# Substitutions in a nanobody designed against a DNA-binding transcriptional regulator

The target is a DNA-binding transcriptional regulator from Pseudomonadota.

Target sequence: MKIRPINPRKRESDADFRALARALAALGEPQQVAAFLRDLCTPAELEAMCDRWKVVPLIESGEPYRAIHEKTGVSVTTIGRVARTLSEGAGGYSAALEAVAATTA

Starting nanobody, numbered sequentially along the chain: QVQLVESGGGLVQPGGSLRLSCVDSRSDLAGYLLNWYRQAPGKERELVAALLPSGKAKYADSVKGRFTISRDNAKNTVYLQMRDLKPEDTAVYYCNLLNLMIFERAPWGQGTQVTVSS

A model of the two together, with the target as the first chain:
């Protein structure tokens, strides 16, 4: 079996992603972030992102997936994916929860 | 909808202990940020302790090591265990819940008075 070289376009997309993240981080107010996301995303993309976010606190609380589905309407497949991301991902969900808790103190 | 009732306050001597309770039988605590605040006479309300959904707790420096926040999900109850109480802990204590899914804070309850004096 022959392994192909790393695609150069992957390196460019990583830089593009970091540029997008910097733009988001530069916005100081929730209203500005909301406006940016509405311009950036389709309505379906926003709905999917909101679904993923809203199950994070419930997963962290240890709720059974079926109970989370009943409370939120979010599919069990999506809940499972978010739960895996919480345990194995980049730590972004946990960082966001910490930040929200700190700003509402 | 959510109606919080704080209890467990009272008069105690310096060095004493109290356990405050906050209960709401109408909803569960899943997905909430659970908080205790206090307000001393003539001062602004301040955060004392917070409990994240994960079970991680955070405390104000003035109470760290002396106070413990916890929850009992079966009873829908939040606790604040206070030890080694000092006169500066005298205040009305309030619990508060923030629904992290919709970013909605529960209404404030009446609070429970804690008085620490000899």
């Amino acid at each position: 079996m022959k392994i192909r070289p790393i695609n150069p376009r992957k390196r460019e997309s990583d830089a593009d992603f970091r540029a997008l993240a910097r733009a988001l981080a530069a916005l100081g107010e929730p209203q500005q972030v909301a406006a940016f996301l509405r311009d950036l995303c389709t309505p379906a993309e926003l709905e999917a992102m909101c679904d993923r976010w809203k199950v994070v606190p419930l997963i962290e609380s240890g709720e059974p997936y079926r109970a989370i589905h009943e409370k939120t309407g979010v599919s069990v497949t999506t809940i499972g994916r978010v739960a895996r991301t919480l345990s194995e991902g980049a730590g972004g969900y946990s960082a966001a929860l910490e930040a929200v808790a700190a700003t509402t103190a | 909808q959510v109606q919080l009732v704080e209890s467990g306050g009272g008069l105690v001597q310096p060095g004493g202990s109290l356990r405050l309770s906050c209960v709401d039988s109408r909803s569960d605590l899943a997905g909430y940020l659970l908080n205790w605040y206090r307000q001393a006479p003539g001062k602004e309300r301040e955060l004392v302790a917070a409990l994240l959904p994960s079970g991680k707790a955070k405390y104000a420096d003035s109470v760290k090591g002396r106070f413990t926040i916890s929850r009992d999900n079966a009873k829908n109850t939040v606790y604040l265990q206070m030890r080694d109480l000092k006169p500066e802990d005298t205040a009305v204590y309030y619990c508060n819940l923030l629904n992290l899914m919709i970013f909605e804070r529960a209404p404030w309850g009446q609070g429970t008075q804690v008085t620490v004096s000899s």

All structures are computed, and each effect comes from comparing predicted interfaces rather than from measurement.

## 1. Mutant G31N

Binder G31, in CDR1, forms a backbone hydrogen bond with target S61 and is replaced by asparagine. The predicted binding outlook for G31N is strongly negative.

The mutant cannot be placed reliably on the target, so no new contacts can be assigned. Glycine lacks a side chain and can adopt backbone angles that other residues resist, and either property may let this loop approach target S61. The starting design remains the current lead.

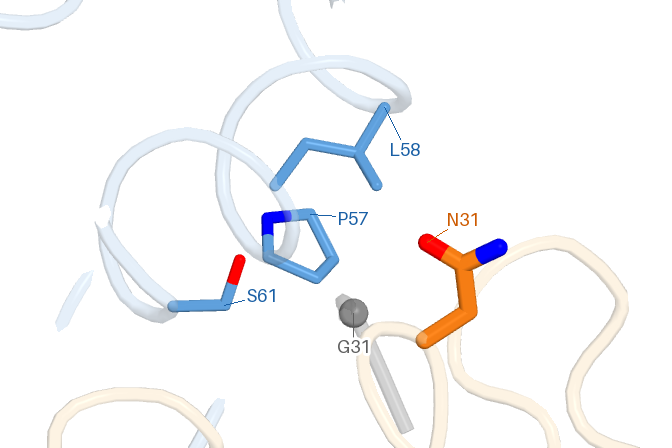
Close-up of G31N, with the old residue in gray, the new side chain in orange and target P57, L58 and S61 in blue. These views use one predicted model apiece and draw its polar contacts as dashes; the description keeps to bonds found in a majority of the models.

## 2. Mutant A30L

Binder A30, also in CDR1, rests against target E63 and becomes leucine. Under A30L, interaction with the target is predicted to be essentially unaffected.

The leucine keeps the contact with target E63 and also reaches target S61. Both are polar, so extra hydrocarbon against them probably earns little. The substitution is not carried forward.

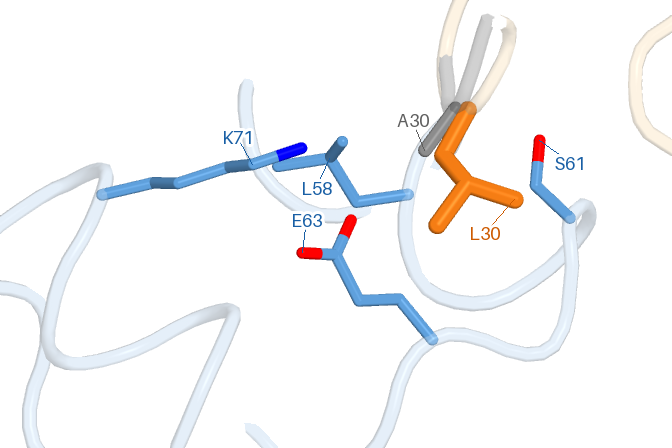
Close-up of A30L with target L58, S61, E63 and K71.

## 3. Mutant M101I/F103L

Two CDR3 residues change together: M101, which lies against target K54 and L58, and F103, which lies against target V100 and T104. If M101I and F103L are engineered into the binder, the target is expected to find it a tighter partner.

Binder I101 sits against target W53, K54 and P57, while binder L103 only grazes target V100 and T104. Binder L100 moves from target P57 to L97 and A101, binder S54 meets target E60, and framework L47 leaves target A105. The stiffer, branched isoleucine may suit the helical surface formed by the tryptophan, the proline and the lysine's aliphatic stem, although neither substitution can be credited alone. The double mutant becomes the current lead.

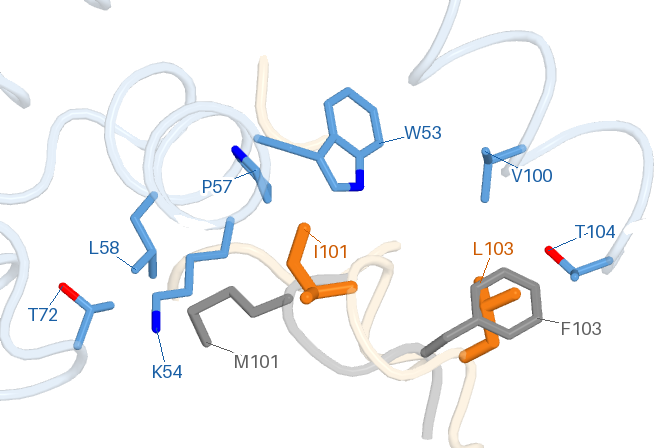
Close-up of M101I and F103L with target W53, K54, P57, L58, V100 and T104.

## 4. Mutant S54Y/I101T

S54Y alters a CDR2 residue that touches target E60, and I101T alters the CDR3 residue seated on target W53, K54 and P57. Built from the current lead, this mutant is predicted to be much the weaker binder.

No dependable binding arrangement emerges. Threonine keeps isoleucine's branching but is smaller and more polar, while tyrosine may crowd target E60. Either change could be responsible, and both are discarded.

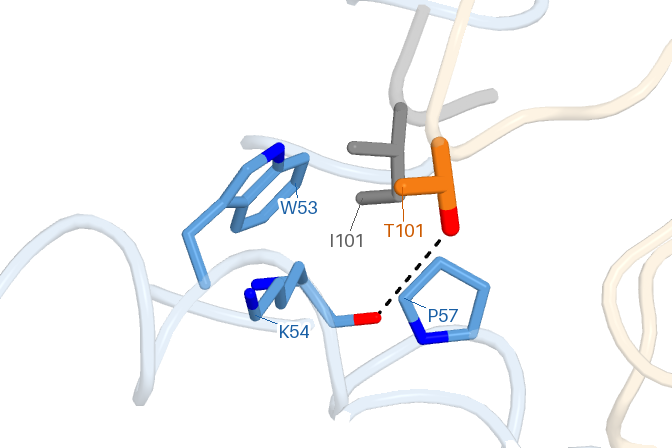
Close-up of I101T with target W53, K54 and P57.

## 5. Mutant S54N

Binder S54, in contact with target E60, now changes alone to asparagine. The computed binding outlook for S54N is likely neutral.

The asparagine leans on target E60 as the serine does. One small polar side chain seems to serve as well as the other beside this glutamate, and the current lead keeps serine.

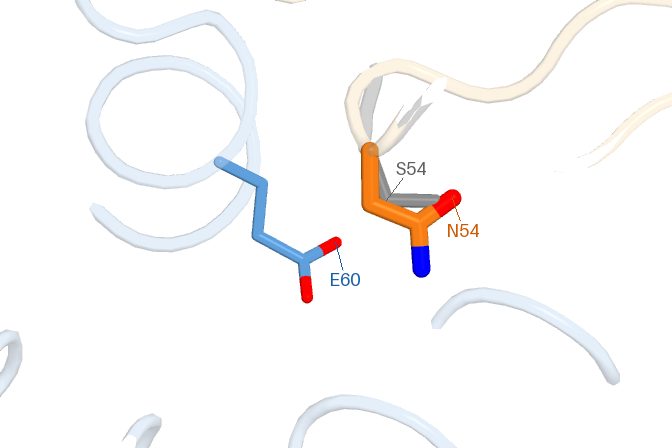
Close-up of S54N with target E60.

## 6. Mutant G31E

Glutamate replaces binder G31, the CDR1 residue with a backbone hydrogen bond to target S61. Under G31E, interaction with the target is predicted to be strongly disfavoured.

The modelled complex is too uncertain for its contacts to be read. A negative charge could be unwelcome near target E60 and E63, but neutral asparagine also fares very poorly, so lack of room or backbone strain is the simpler inference. Glycine is retained.

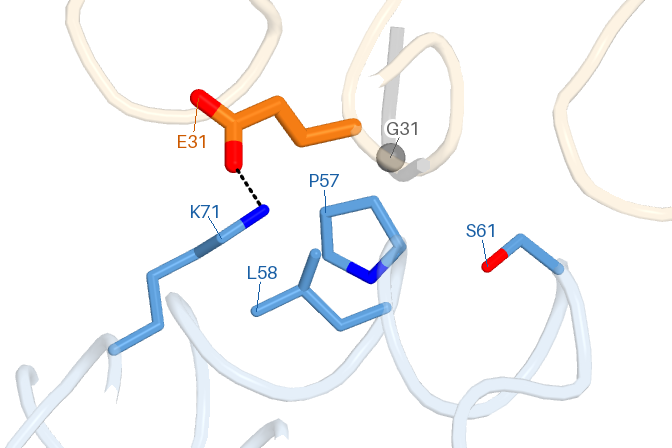
Close-up of G31E with target P57, L58, S61 and K71.

## 7. Mutant L33V

Binder L33, in CDR1, covers target A101 on a helix and is shortened to valine. With L33V engineered in, the target is expected to find the binder a looser partner.

Valine scarcely reaches target A101. Binder S54 also loses target E60, and binder L100 loses target L97. Alanine projects only a methyl group, so its partner probably needs leucine's length to close the gap. The current lead is unchanged.

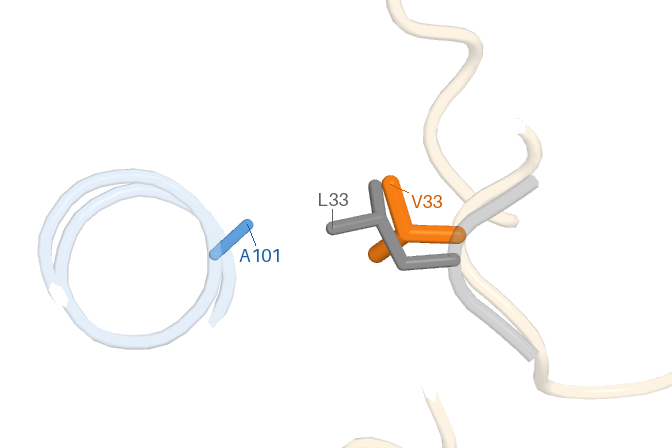
Close-up of L33V with target A101.

## 8. Mutant G31V/I101Q

G31V changes the binder glycine that hydrogen-bonds to target S61, and I101Q changes the isoleucine that meets target W53, K54 and P57. Relative to the current lead, this mutant is modelled as a far weaker binder.

Its position on the target is unresolved. The single substitutions at binder position 31 suggest that valine could be enough to cause this. A polar glutamine on a largely nonpolar patch may add to the loss, but its share cannot be separated. Neither substitution is kept.

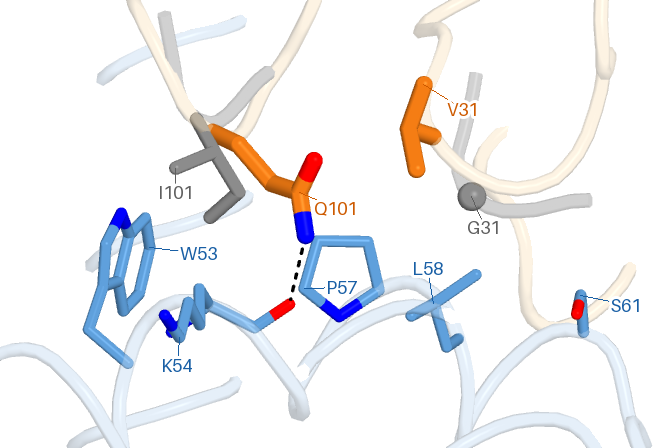
Close-up of I101Q and G31V with target W53, K54, P57, L58 and S61.

## 9. Mutant A30H

Binder A30, which touches target E63, becomes histidine. The predicted binding outlook for A30H is positive.

The histidine lies against target S61 and E63 and hydrogen-bonds to both the backbone and the side chain of S61. Binder framework residue R71 also reaches target S61, while binder S54 draws back from target E60. Unlike leucine, the imidazole ring offers polar atoms as well as surface, which plausibly suits this polar junction of helix and loop. The mutant becomes the current lead.

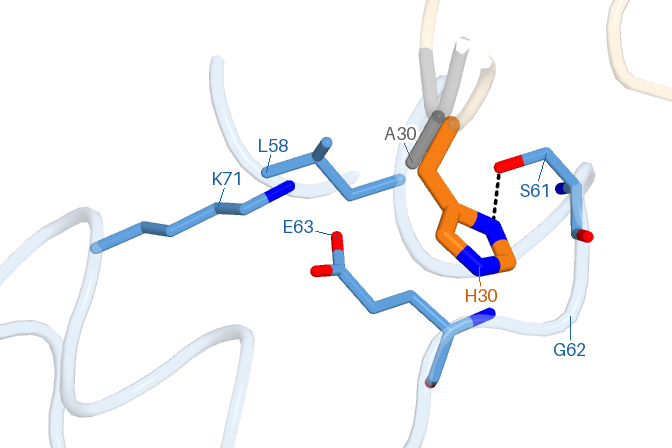
Close-up of A30H with target L58, S61, G62, E63 and K71.

## 10. Mutant H30A/I101M

Two binder residues revert to their starting identities: H30, which engages target S61 and E63, and I101, which engages target W53, K54 and P57. Under H30A with I101M, interaction is predicted to be disfavoured.

The alanine retains only target E63, and the methionine touches target L58 in place of the isoleucine's partners. Binder R71 loses target S61, binder L103 loses target T104, and binder L100 exchanges target A101 for P57. A salt bridge gained between binder K58 and target E98 apparently does not compensate. The result supports histidine and isoleucine as a pair without ranking them, and both stay in the current lead.

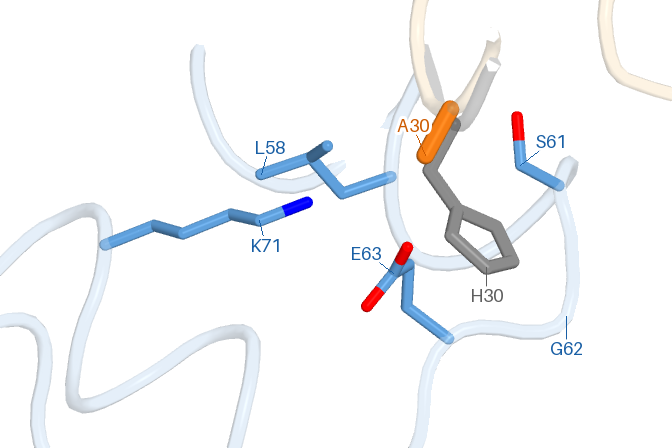
Close-up of H30A with target L58, S61, G62, E63 and K71.

## 11. Mutant G31H

Histidine is introduced at binder G31, the site of the backbone hydrogen bond to target S61. If the binder carries G31H, the target is expected to find it a much looser partner.

No trustworthy complex is obtained. Amide, acidic and aromatic side chains now give the same result singly, as does valine in a double mutant, which points to a need for glycine itself. The substitution is dropped.

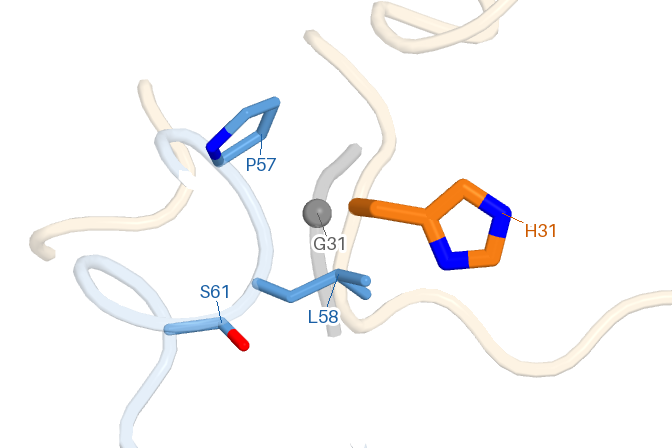
Close-up of G31H with target P57, L58 and S61.

## 12. Mutant I101Y

Binder I101, against target W53, K54 and P57, changes to tyrosine. Compared with the current lead, the I101Y mutant is predicted to bind neither more strongly nor more weakly.

Tyrosine keeps target W53 and K54 but gives up P57, and binder L103 settles onto target V100. The patch seems able to accept an aromatic ring in place of a branched aliphatic group. Isoleucine is retained.

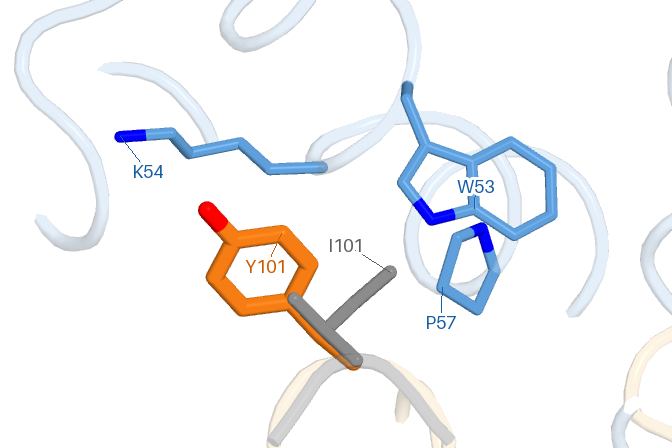
Close-up of I101Y with target W53, K54 and P57.

## 13. Mutant L33S

Serine replaces binder L33, the CDR1 partner of target A101. The computed binding outlook for L33S is negative.

Serine makes only marginal contact with target A101. Binder H30 loses its hydrogen bonds to target S61, and binder R71 leaves that residue too. New contacts do form, with binder K58 salt-bridging to target E98, binder L100 meeting target P57 and binder I101 meeting target L58. As with valine, the likely cost is the loss of nonpolar reach toward the alanine. The current lead keeps leucine.

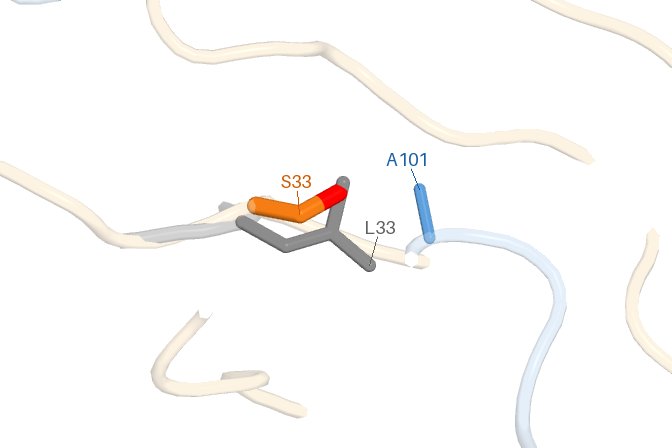
Close-up of L33S with target A101.

## 14. Mutant P53Y/S54K

Adjacent CDR2 residues change together: P53, which nestles against target P57, E60 and S61, and S54, which now only brushes target E60. Under P53Y with S54K, interaction is predicted to be heavily disfavoured.

The binder finds no convincing placement. Exchanging a compact, rigid proline for tyrosine may reshape the loop and crowd the target helix. Lysine could in principle pair with target E60, but its own effect is unknown. Neither substitution is carried forward.

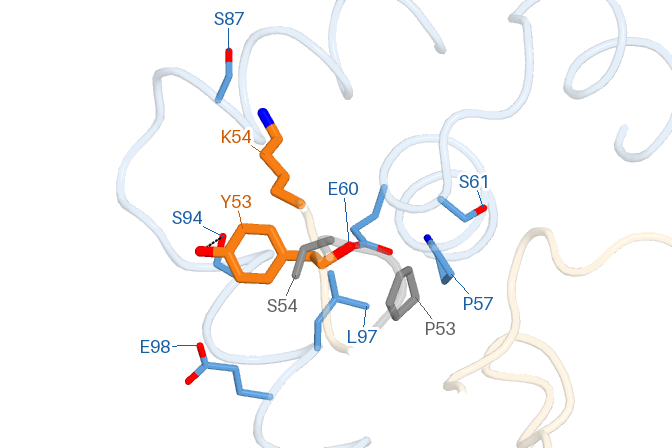
Close-up of P53Y and S54K with target P57, E60, S61, L97 and E98.

## 15. Mutant L98V

Binder L98, in CDR3, contacts target T104 and is shortened to valine. Once L98V is engineered in, the target is expected to find the binder a tighter partner.

Valine still touches target T104, while binder L103 loses that residue and binder H30 loses its hydrogen bonds to target S61. These contacts do not explain the improvement, though they suggest that the histidine's hydrogen bonds are dispensable. The mutant becomes the current lead.

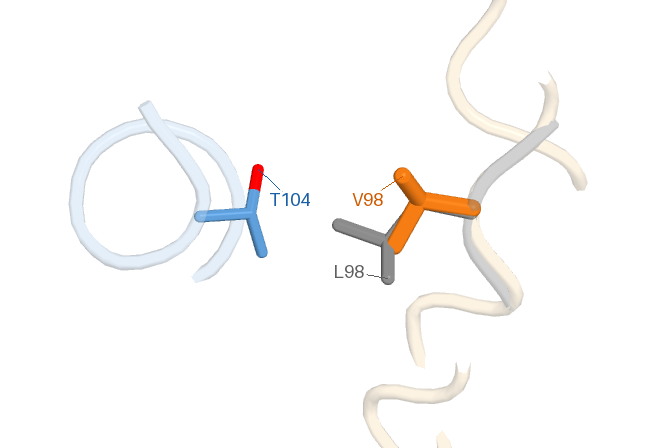
Close-up of L98V with target T104.

## 16. Mutant L52Y

Binder L52, in CDR2, lies along target E98 and becomes tyrosine. Built from the current lead, the L52Y mutant is predicted to be the weaker binder.

Tyrosine keeps target E98 and adds target A101, so the contacts alone do not account for the decline. The rigid ring may fit this helix less comfortably than leucine does. The substitution is not kept.

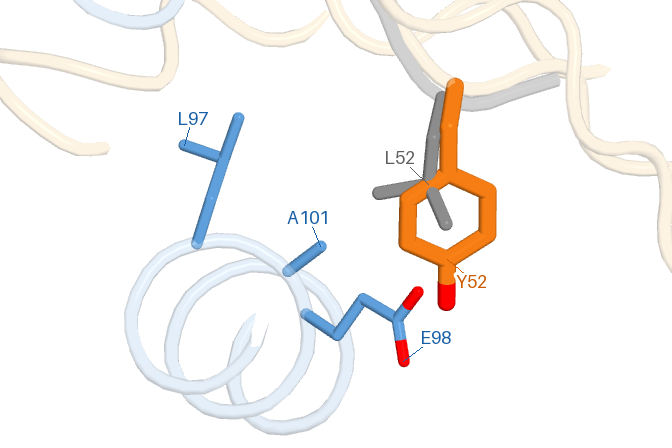
Close-up of L52Y with target L97, E98 and A101.

## 17. Mutant I102T

Binder I102, a CDR3 residue without persistent target contact, changes to threonine. The predicted binding outlook for I102T is likely neutral.

Threonine likewise forms no lasting contact, which probably explains why its polarity matters little. The current lead is unchanged.

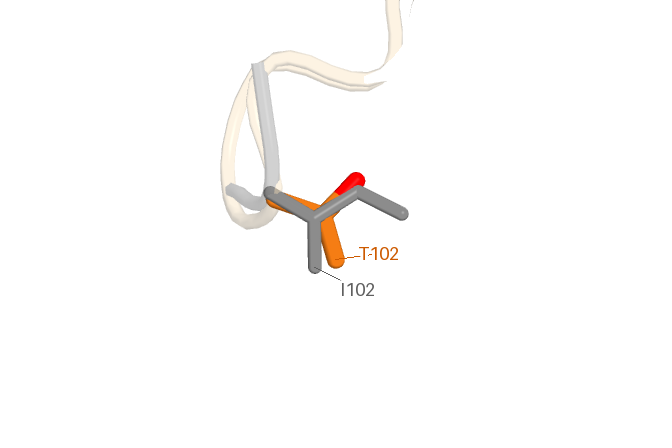
Close-up of I102T, with no target residue near enough to be drawn.

## Final design

The best design overall carries A30H, L98V, M101I and F103L. It is predicted to bind far better than the starting nanobody, and its interface is modelled with moderate confidence.

Final sequence: QVQLVESGGGLVQPGGSLRLSCVDSRSDLHGYLLNWYRQAPGKERELVAALLPSGKAKYADSVKGRFTISRDNAKNTVYLQMRDLKPEDTAVYYCNLVNLIILERAPWGQGTQVTVSS

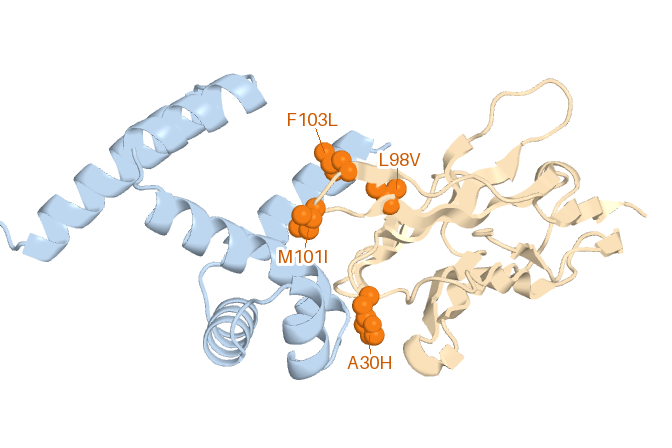
The whole final complex, with the target in pale blue, the binder in pale orange and the side chains that differ from the start as orange spheres.

## What the target wants from a binder

Around target S61, the predictions favor a close approach with polar contacts. Binder G31, P53 and N73 all hydrogen-bond to this serine, binder H30 and R71 lie against it, and binder D28 forms a salt bridge with target K71. Glycine is strongly preferred at binder position 31. At position 30, histidine improves on alanine whereas leucine does not.

At target W53, K54 and P57, the predictions favor a substantial, largely hydrophobic side chain at binder position 101, where isoleucine and tyrosine perform alike. Along the target helix from L97 to T104, they favor aliphatic residues of suitable length: leucine at binder positions 33 and 52 and valine at 98, accompanied by L100 and L103. Binder K56 adds a salt bridge to target E98, and binder R105 hydrogen-bonds to the backbone of target T104.

The predictions argue against adding a side chain at binder position 31, shortening L33 or placing tyrosine at 52. Small or flexible polar residues at 101, replacement of P53 and large residues at 54 also warrant caution, although that evidence comes only from double mutants. Added contacts alone do not guarantee better predicted binding.